Residue replacements in a nanobody against a WbqC-like protein from Thalassospira

The surface covered by the binder was built from helices, strands and loops of a WbqC-like protein from an unclassified Thalassospira; the chain studied may be one domain of it. The binder was a nanobody, a single antibody domain that reaches its target mainly through three loops, CDR1, CDR2 and CDR3. The structures and the rankings alike were computed, and no laboratory measurement of binding supports them.

Target sequence: MKLGVMQPYFFPYMGYFDLIMKTDHWVVFDVVKYQSKSWMNRNRIQEANNGEQYISAPIIKKSGHIISEMQVLDFNRTAEKLLRQLNVYCNKAPYFDAVREMVANVFSECADDKLCSLNISGLRNVCRFLDIPFSYDVCSELDLDFSAVTHAGQWALEISKQLGASTYINPSGGVDLFDYQEWQSANIGIEFTRLPSLTFDVPHPFKFKPNLSIIDTLMWNTPETVVGYLQNLPTSRHPDALQ

Starting nanobody sequence: EVQLQASGGGLVQAGGSLRLSCAASGRTDSIVYMAWFRQAPGKEREFVTAILWSTGSPSYTDSVKGRFTISRDNAKNTVYLEMNSLKPEDTAVYYCATTTDLWLFIADDKAQWSYWGQGTQVTVSS

Modelled complex:
């Protein structure tokens, strides 16, 4: 079983979905302290002439609280504002109507006002829109034992051990997070995805910007184009993980 | 919130050396990575180097490998950049940055980095 473990991001970039596609199971990592100015409550989309703008889910600020405890400050206002911000694409993006409907469904299908619930609804709806499987568990609901964790790289290792994963897959930016001897000793493989570099034309007055929200990518590209590109991206192993 | 203060820039002859520092304050217990970026006149800000806070494990862009060394002092919440064998093309404003994200890390994407210091000018004359 190939495992992915990630914090629940707000409409993340396409590389997040590459990671989902390359794993058999996903763990929503909600058991650590919430960090402000993170991708969990914000992301980026186009802004005409000036590059990019943030979309956000404002949260009820409570210092030191765990990700699983975070709540959206005003859920309905958040939905209304995001849908208004998408109007930057109206009459310009070929897939505006379909993507706007998907975003509306994220909010209408969300079970409560928790940030994690919103972000999980986002992931589910994007995966459905892309026609890719999404099998997941929420880390706080798994009753895992983290008493052995002493550094940041061991969270994924402990989850992988206790769930019986044969391989763990991480984004490429995290290659230095891990002590590869620990993974070898556990007899668990570790692989890394590549940062996507899909480029595409956008009409004036927009300018192409890499690594925006999946919302932007889908405004300009069909699900089939996106999935076809991601399917061709490789994974790699770190040299130290082979020993 | 994390606040970052970069310092140590200056004017140096080609082949010379400089040491930059970046002191972190505020919620420093949340730091996962610290990095240096640079911006030359008329160019976009680009990734130079990063360090994993917990282990001190570094990464470098190809153009600075073997010449630049990143290090950290956890007790002072400070990261250093030792720049040796400096070239005119190293002339830029150097920015330190940090991210608090544990997992999804796109080192060369500026938007991945949550908090930024004020820049410090490095000028390498030929």
């Amino acid at each position: 079983m190939k495992l992915g473990v990630m914090q629940p991001y707000f409409f993340p970039y396409m590389g997040y979905f590459d990671l989902i596609m390359k794993t058999d199971h996903w763990v929503v990592f909600d058991v650590v302290k919430y960090q402000s100015k993170s991708w969990m409550n914000r992301n980026r989309i186009q802004e005409a002439n000036n590059g990019e703008q943030y979309i956000s889910a404002p949260i009820i600020k409570k210092s030191g609280h765990i990700i699983s405890e975070m709540q959206v400050l005003d859920f309905n206002r958040t939905a209304e504002k995001l849908l208004r911000q998408l109007n930057v694409y109206c009459n310009k993006a070929p897939y505006f109507d379909a993507v706007r409907e998907m975003v509306a469904n994220v909010f209408s299908e969300c079970a409560d006002d928790k940030l994690c619930s919103l972000n999980i609804s986002g992931l589910r709806n994007v995966c459905r829109f892309l026609d890719i499987p999404f099998s997941y568990d929420v880390c706080s609901e798994l009753d895992l034992d983290f008493s052995a964790v002493t550094h940041a790289g061991q969270w994924a290792l402990e989850i992988s051990k206790q769930l019986g994963a044969s391989t763990y897959i991480n984004p490429s930016g995290g290659v230095d997070l891990f002590d590869y001897q620990e993974w070898q000793s556990a007899n668990i493989g570790i692989e890394f995805t590549r940062l996507p570099s899909l480029t595409f034309d956008v009409p004036h007055p927009f300018k192409f910007k890499p690594n925006l929200s999946i919302i932007d990518t889908l405004m300009w590209n069909t699900p089939e184009t996106v999935v076809g590109y991601l399917q061709n991206l490789p994974t790699s192993r770190h040299p130290d993980a082979l020993q | 919130e994390v606040q970052l203060q970069a310092s140590g820039g200056g004017l140096v002859q080609a082949g010379g050396s400089l040491r930059l520092s970046c002191a972190a304050s505020g919620r420093t217990d949340s730091i996962v990575y610290m990095a240096w970026f640079r911006q030359a006149p008329g160019k976009e800000r680009e990734f130079v180097t990063a360090i994993l806070w917990s282990t001190g494990s570094p990464s470098y862009t190809d153009s600075v490998k073997g010449r630049f060394t990143i290090s950290r002092d956890n007790a002072k919440n400070t990261v250093y950049l030792e720049m040796n064998s400096l070239k005119p093309e190293d002339t830029a404003v150097y920015y330190c940055a940090t991210t608090t994200d544990l997992w999804l890390f796109i080192a060369d994407d500026k938007a991945q980095w949550s908090y930024w210091g004020q820049g410090t000018q490095v000028t390498v004359s030929s």

Residues are numbered sequentially along each chain shown, not by an antibody scheme. The target surface was mixed in character. One part was hydrophobic and aromatic, with V5, M6, Y9, Y13, Y16 and F29. A polar loop carried K33, Q35, S36 and K37, followed by W39 and the basic residues R42 and R44. Elsewhere lay H151, A152 and W155, and the stretch G173, G174, V175, D176 and L177, in which D176 supplied a negative charge. No reliable model of the complex was available for the starting nanobody, so its own contacts could not be described. Each candidate below was compared with the incumbent, the best design up to that point.

1. The first candidate joined two replacements, P58A in CDR2 and W103F in CDR3. It was superior to the starting design by the score and became the incumbent. The earlier contacts of P58 and W103 were unknown for want of a reliable model. In the new model, the binder's F103 lay against V5, M6 and F29 of the target, while A58 made only slight contact with D176. An aromatic, hydrophobic side chain plausibly suited the hydrophobic patch around F103, but the two replacements were made together, and the gain could not be assigned to either.

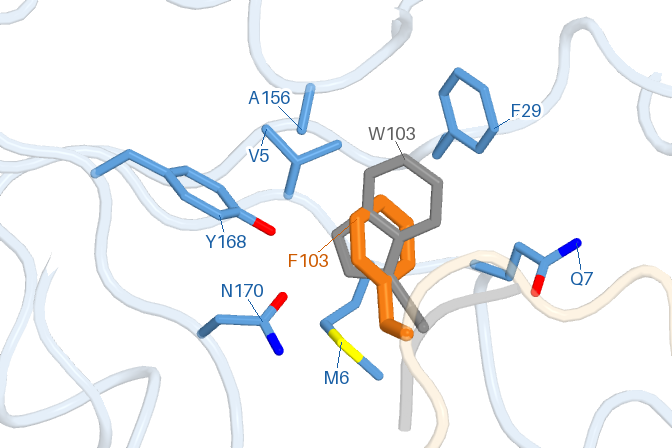
Close-up of W103F, with the old side chain in gray, the new one in orange and target residues including V5, M6 and F29 in blue. Dashes in these pictures mark polar contacts in a single prediction; the text follows the consensus of the predictions, so the two can differ.

2. The next candidate carried S114Q, near the end of CDR3. By the score it was level with the incumbent, which was therefore retained. The side chain of S114 had hydrogen-bonded to the backbone of the target's S36. Q114 kept that bond and, being longer, also touched K37. Elsewhere, the binder's F105 lost its contact with Y9, and Q112 lost a hydrogen bond to W39. The new contact and these losses may roughly have offset one another.

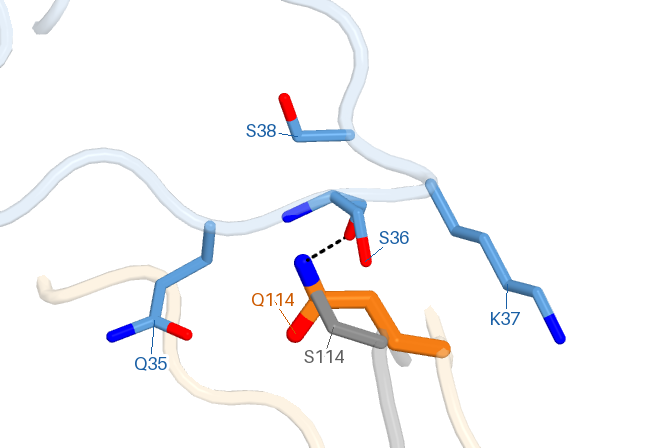
Close-up of S114Q beside target residues Q35, S36, K37 and S38.

3. L104K+A111L altered two positions of CDR3 at once. This candidate was far inferior by the score, and the incumbent stood. In the incumbent, L104 had formed a backbone-to-backbone hydrogen bond with G174, and A111 had rested against W39. The candidate gave no dependable model, so the new contacts of K104 and L111 could not be read. The first replacement introduced a positive charge and the second a bulkier side chain; either or both may have been harmful, and the pair did not separate them.

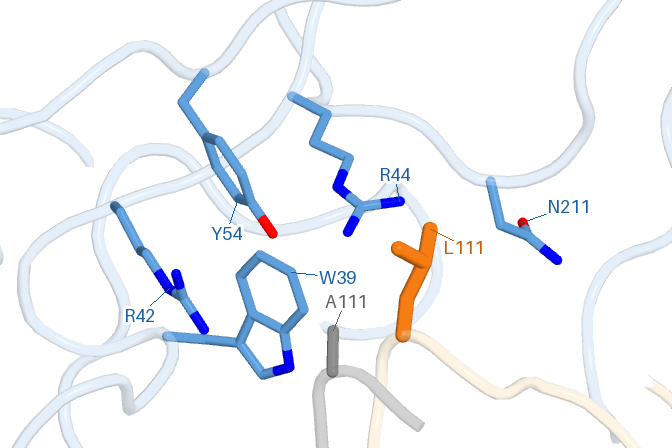
Close-up of A111L beside target residues W39, R42, R44, Y54 and N211.

4. In CDR2, L52W replaced a leucine with a much larger aromatic residue. The replacement is expected to hurt, and it was not carried forward. L52 had sat against the target's L177, a contact between two hydrophobic side chains. No trustworthy placement was obtained for W52, so its contacts remained unknown. The added bulk may have been difficult to accommodate at this position.

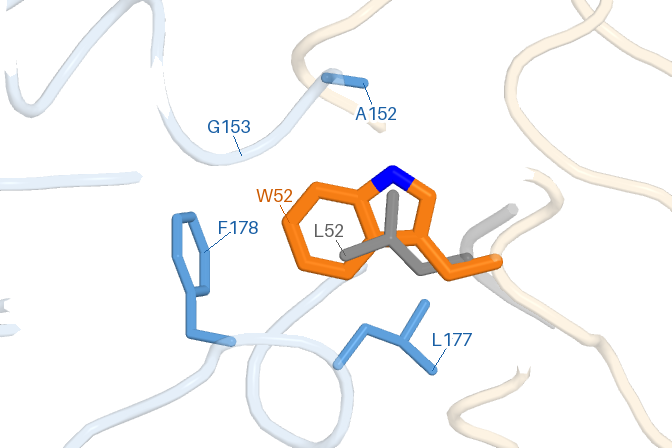
Close-up of L52W beside target residues A152, G153, L177 and F178.

5. F103L returned to the CDR3 position altered in the first candidate, this time exchanging phenylalanine for leucine. By the score the result was inferior, and F103 was kept. The phenylalanine had been in contact with V5, M6 and F29, whereas L103 could not be placed with confidence. Both side chains are hydrophobic, so the loss of the aromatic ring is one plausible reason for the predicted decline. Since this replacement was made alone, it gave a direct comparison of the two residues.

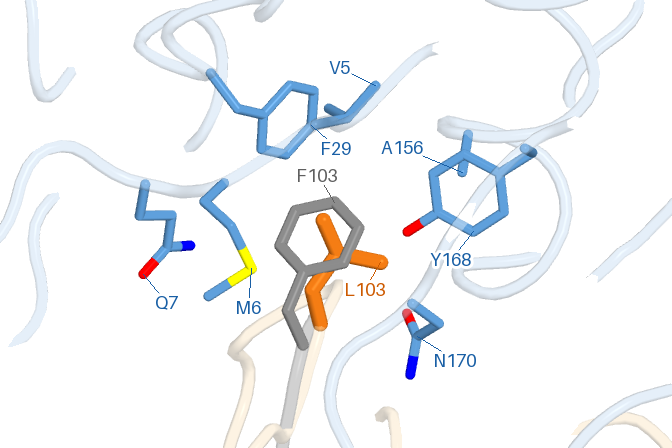
Close-up of F103L beside target residues V5, M6, Q7, F29, A156, Y168 and N170.

6. Y115F removed a single hydroxyl group at the end of CDR3. It made no appreciable difference by the score, and the incumbent kept its tyrosine. Y115 had hydrogen-bonded to the target's Q35 and lain against it; F115, which has no hydroxyl, made only slight contact with S36. The unchanged ranking suggests that the bond to Q35 contributed little to predicted binding.

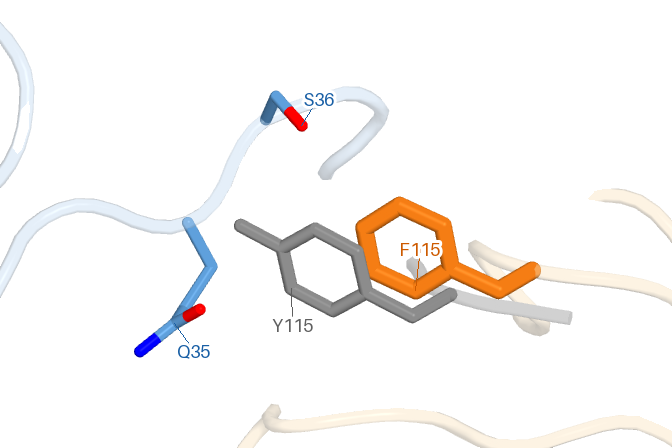
Close-up of Y115F beside target residues Q35 and S36.

7. F105M exchanged an aromatic residue in the middle of CDR3 for a flexible, unbranched one. This replacement is expected to help, and the candidate became the incumbent. F105 had touched M6, Y9, Y13, G15, Y16 and P171; M105 kept all of these except G15. Two contacts also appeared nearby: a hydrogen bond from the backbone of L102 to Q7, and contact between L104 and G173. Methionine remained hydrophobic, as this part of the target seems to require, but the local contacts alone did not show why it ranked above phenylalanine.

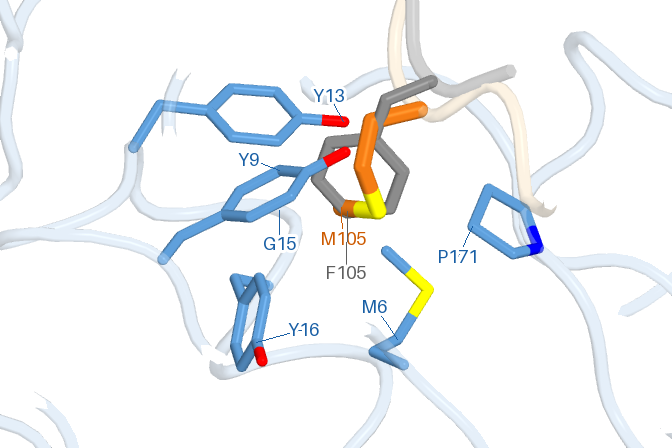
Close-up of F105M beside target residues M6, Y9, Y13, G15, Y16 and P171.

8. S114Q was then tried again, now in the presence of M105. This time the candidate was inferior by the score, and S114 stayed. The serine side chain had hydrogen-bonded to the backbone of K37 and touched that residue. Q114 still touched K37 but bonded to the backbone of S36 instead. Q112 gained contact with W39, while both contacts that had appeared with M105, L102 to Q7 and L104 to G173, were lost. Those losses may account for the lower ranking, since the contacts of residue 114 itself changed little.

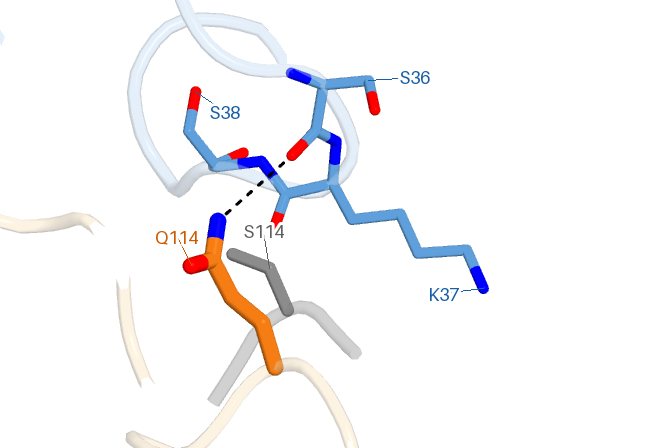
Close-up of S114Q in the later incumbent, beside target residues S36, K37 and S38.

9. With T100L, a small polar residue at the start of CDR3 gave way to a larger hydrophobic one. The candidate ranked about equal to the incumbent, and T100 remained. Threonine had rested against Q35. Leucine did the same and added a hydrogen bond from its backbone. T99 and the backbone of D101 also gained bonds to Q35, and M105 gained a backbone-to-backbone bond with G173, but the backbone bond from L102 to Q7 disappeared. More hydrogen bonds on paper thus brought no predicted advantage, and the contacts did not explain why.

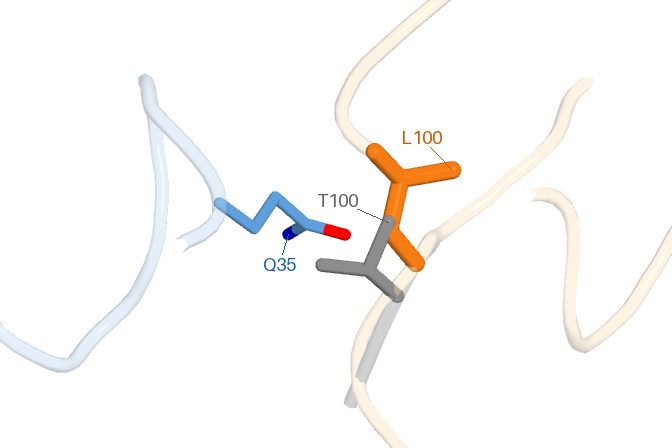
Close-up of T100L beside target residue Q35.

10. R27F took the positive charge out of CDR1. It left the ranking essentially unchanged, and R27 was retained. The arginine had made only slight contact with K33, Q35, S63 and G64, and F27 held no stable contact with the target. R27 and K33 carry like charges, which might have argued for removing the arginine, but so loose a contact probably counted for little either way.

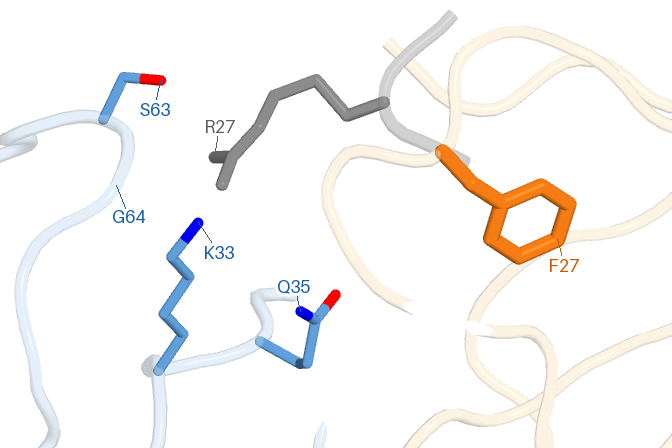
Close-up of R27F beside target residues K33, Q35, S63 and G64.

11. D101L+L104I changed two CDR3 residues together. The candidate was inferior by the score, and neither replacement was kept. D101 had hydrogen-bonded to the target's Y9 and lain against it; L101 shifted to Q35, which it touched and bonded through its backbone. L104 had rested on G173, whereas I104 made only slight contact with P171, G173 and G174. There were new hydrogen bonds from S57 to the backbone of D176, from T99 to Q35 and from the backbone of T100 to Q35. Against them stood the loss of the L102 bond to Q7, the M105 contact with Y9 and the A111 contact with R44. Leucine cannot replace the polar side chain of aspartate, which may be part of the reason, but the effects of the two replacements were not separated.

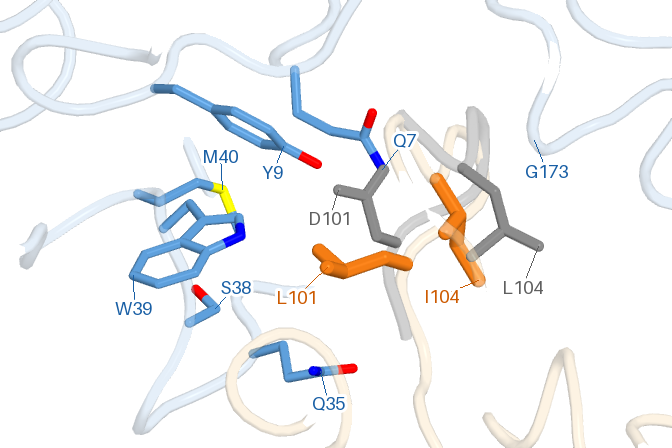
Close-up of D101L and L104I beside target residues including Q7, Y9, Q35, W39 and G173.

12. L52A+T99S made two side chains smaller, one in CDR2 and one in CDR3. By a wide margin this candidate was superior by the score, and it became the incumbent. L52 had lain against L177; A52 instead touched D176. Neither T99 nor S99 held a stable contact with the target. T55 now hydrogen-bonded to the backbone of D176, and S57 bonded to D176 and touched it. In exchange, a salt bridge between the binder's D29 and K33 was lost, as were the contacts of T55 with H151 and of S59 with D176. A smaller residue at position 52 may have let CDR2 engage D176 more fully, although the accompanying T99S leaves the credit unsettled.

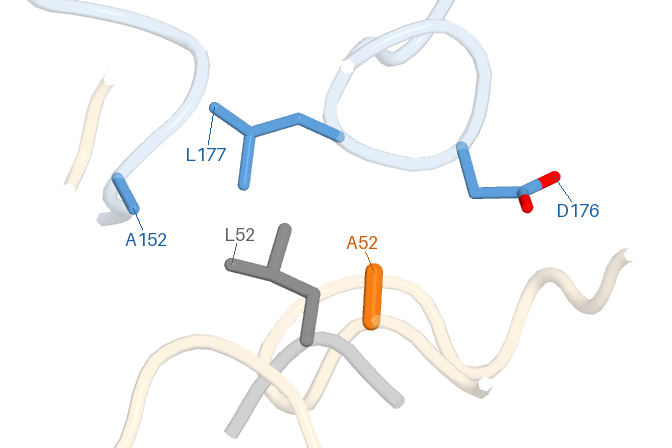
Close-up of L52A beside target residues A152, D176 and L177.

13. A52H tested a larger, polar ring at the same CDR2 position. The replacement is expected to hurt severely, and A52 was kept. The alanine had touched D176; H52 lay against L177 instead, joined there by S57 and S59. The hydrogen bonds of T55 and S57 to D176 were lost, along with the contact between S57 and D176. Histidine's greater size probably displaced the loop's contacts from D176 towards L177, exchanging polar interactions for less suitable ones.

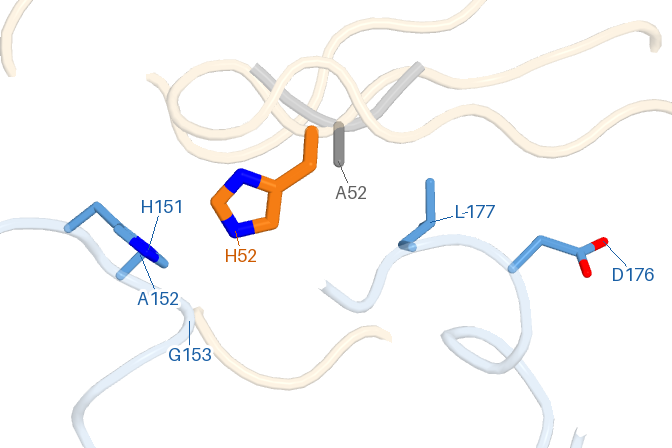
Close-up of A52H beside target residues H151, A152, G153, D176 and L177.

14. D108T replaced a negatively charged residue in CDR3 with a neutral one. The candidate was superior by the score and took over as the incumbent. D108 had made slight contact with the target's L195, and T108 made equally slight contact with L242. The framework residue F47 also came to rest against L242. An acidic side chain gains little beside leucines, so removing its charge may have helped.

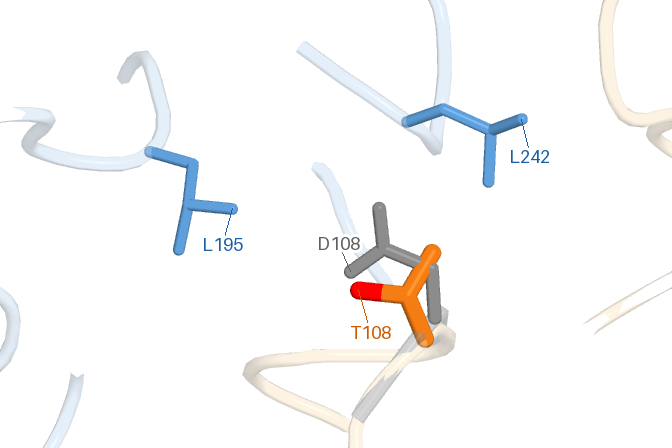
Close-up of D108T beside target residues L195 and L242.

This last candidate was the best design overall, ranking far above the starting nanobody. It combined L52A, P58A, T99S, W103F, F105M and D108T, and its interface was modelled with confidence.

Final nanobody sequence: EVQLQASGGGLVQAGGSLRLSCAASGRTDSIVYMAWFRQAPGKEREFVTAIAWSTGSASYTDSVKGRFTISRDNAKNTVYLEMNSLKPEDTAVYYCATSTDLFLMIATDKAQWSYWGQGTQVTVSS

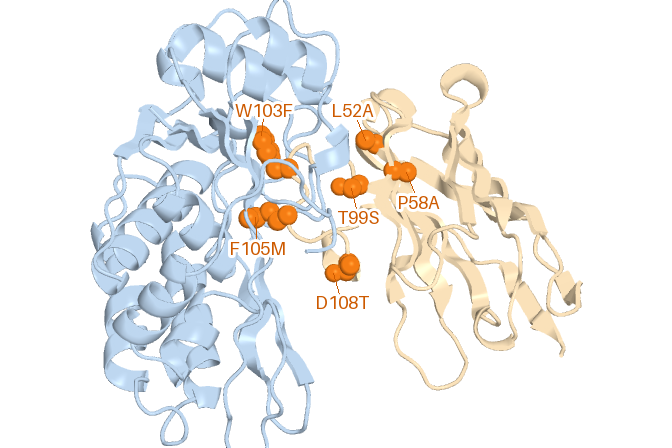
The whole final complex, with the target in pale blue, the binder in pale orange and the side chains that differ from the start as orange spheres.

What this target appears to want from a binder is, first, a hydrophobic CDR3. The predictions favor an aromatic residue at position 103, against V5, M6 and F29, where phenylalanine outranked leucine; its advantage over tryptophan was never isolated. At 105, among M6 and the tyrosines Y9, Y13 and Y16, methionine was favored over phenylalanine. Leucine at 104, beside G173 and G174, was worth keeping, although both attempts to replace it were paired with other changes. In the final model, L102 also filled a hydrophobic site formed by F29, V32, A152 and W155.

Around D176, the predictions favor a small residue at position 52, with T55, S57 and S59 free to form hydrogen bonds. Alanine clearly outranked histidine there, and tryptophan had ranked below leucine; the step from leucine to alanine was confounded by T99S. Bulk at position 52 is therefore best avoided.

Polar contacts seem to matter selectively. D101 bonded to Y9 and D109 formed a salt bridge with R44 in the final model, but D109 was never varied and D101 was changed only in company. Near L195 and L242, a neutral residue at 108 was preferred to aspartate. Serine at 114 was a sound choice, since glutamine was neutral once and inferior once. Positions 27, 100 and 115 tolerated the replacements tried, which suggests that effort is better spent on the hydrophobic centre of CDR3 and on the approach of CDR2 to D176.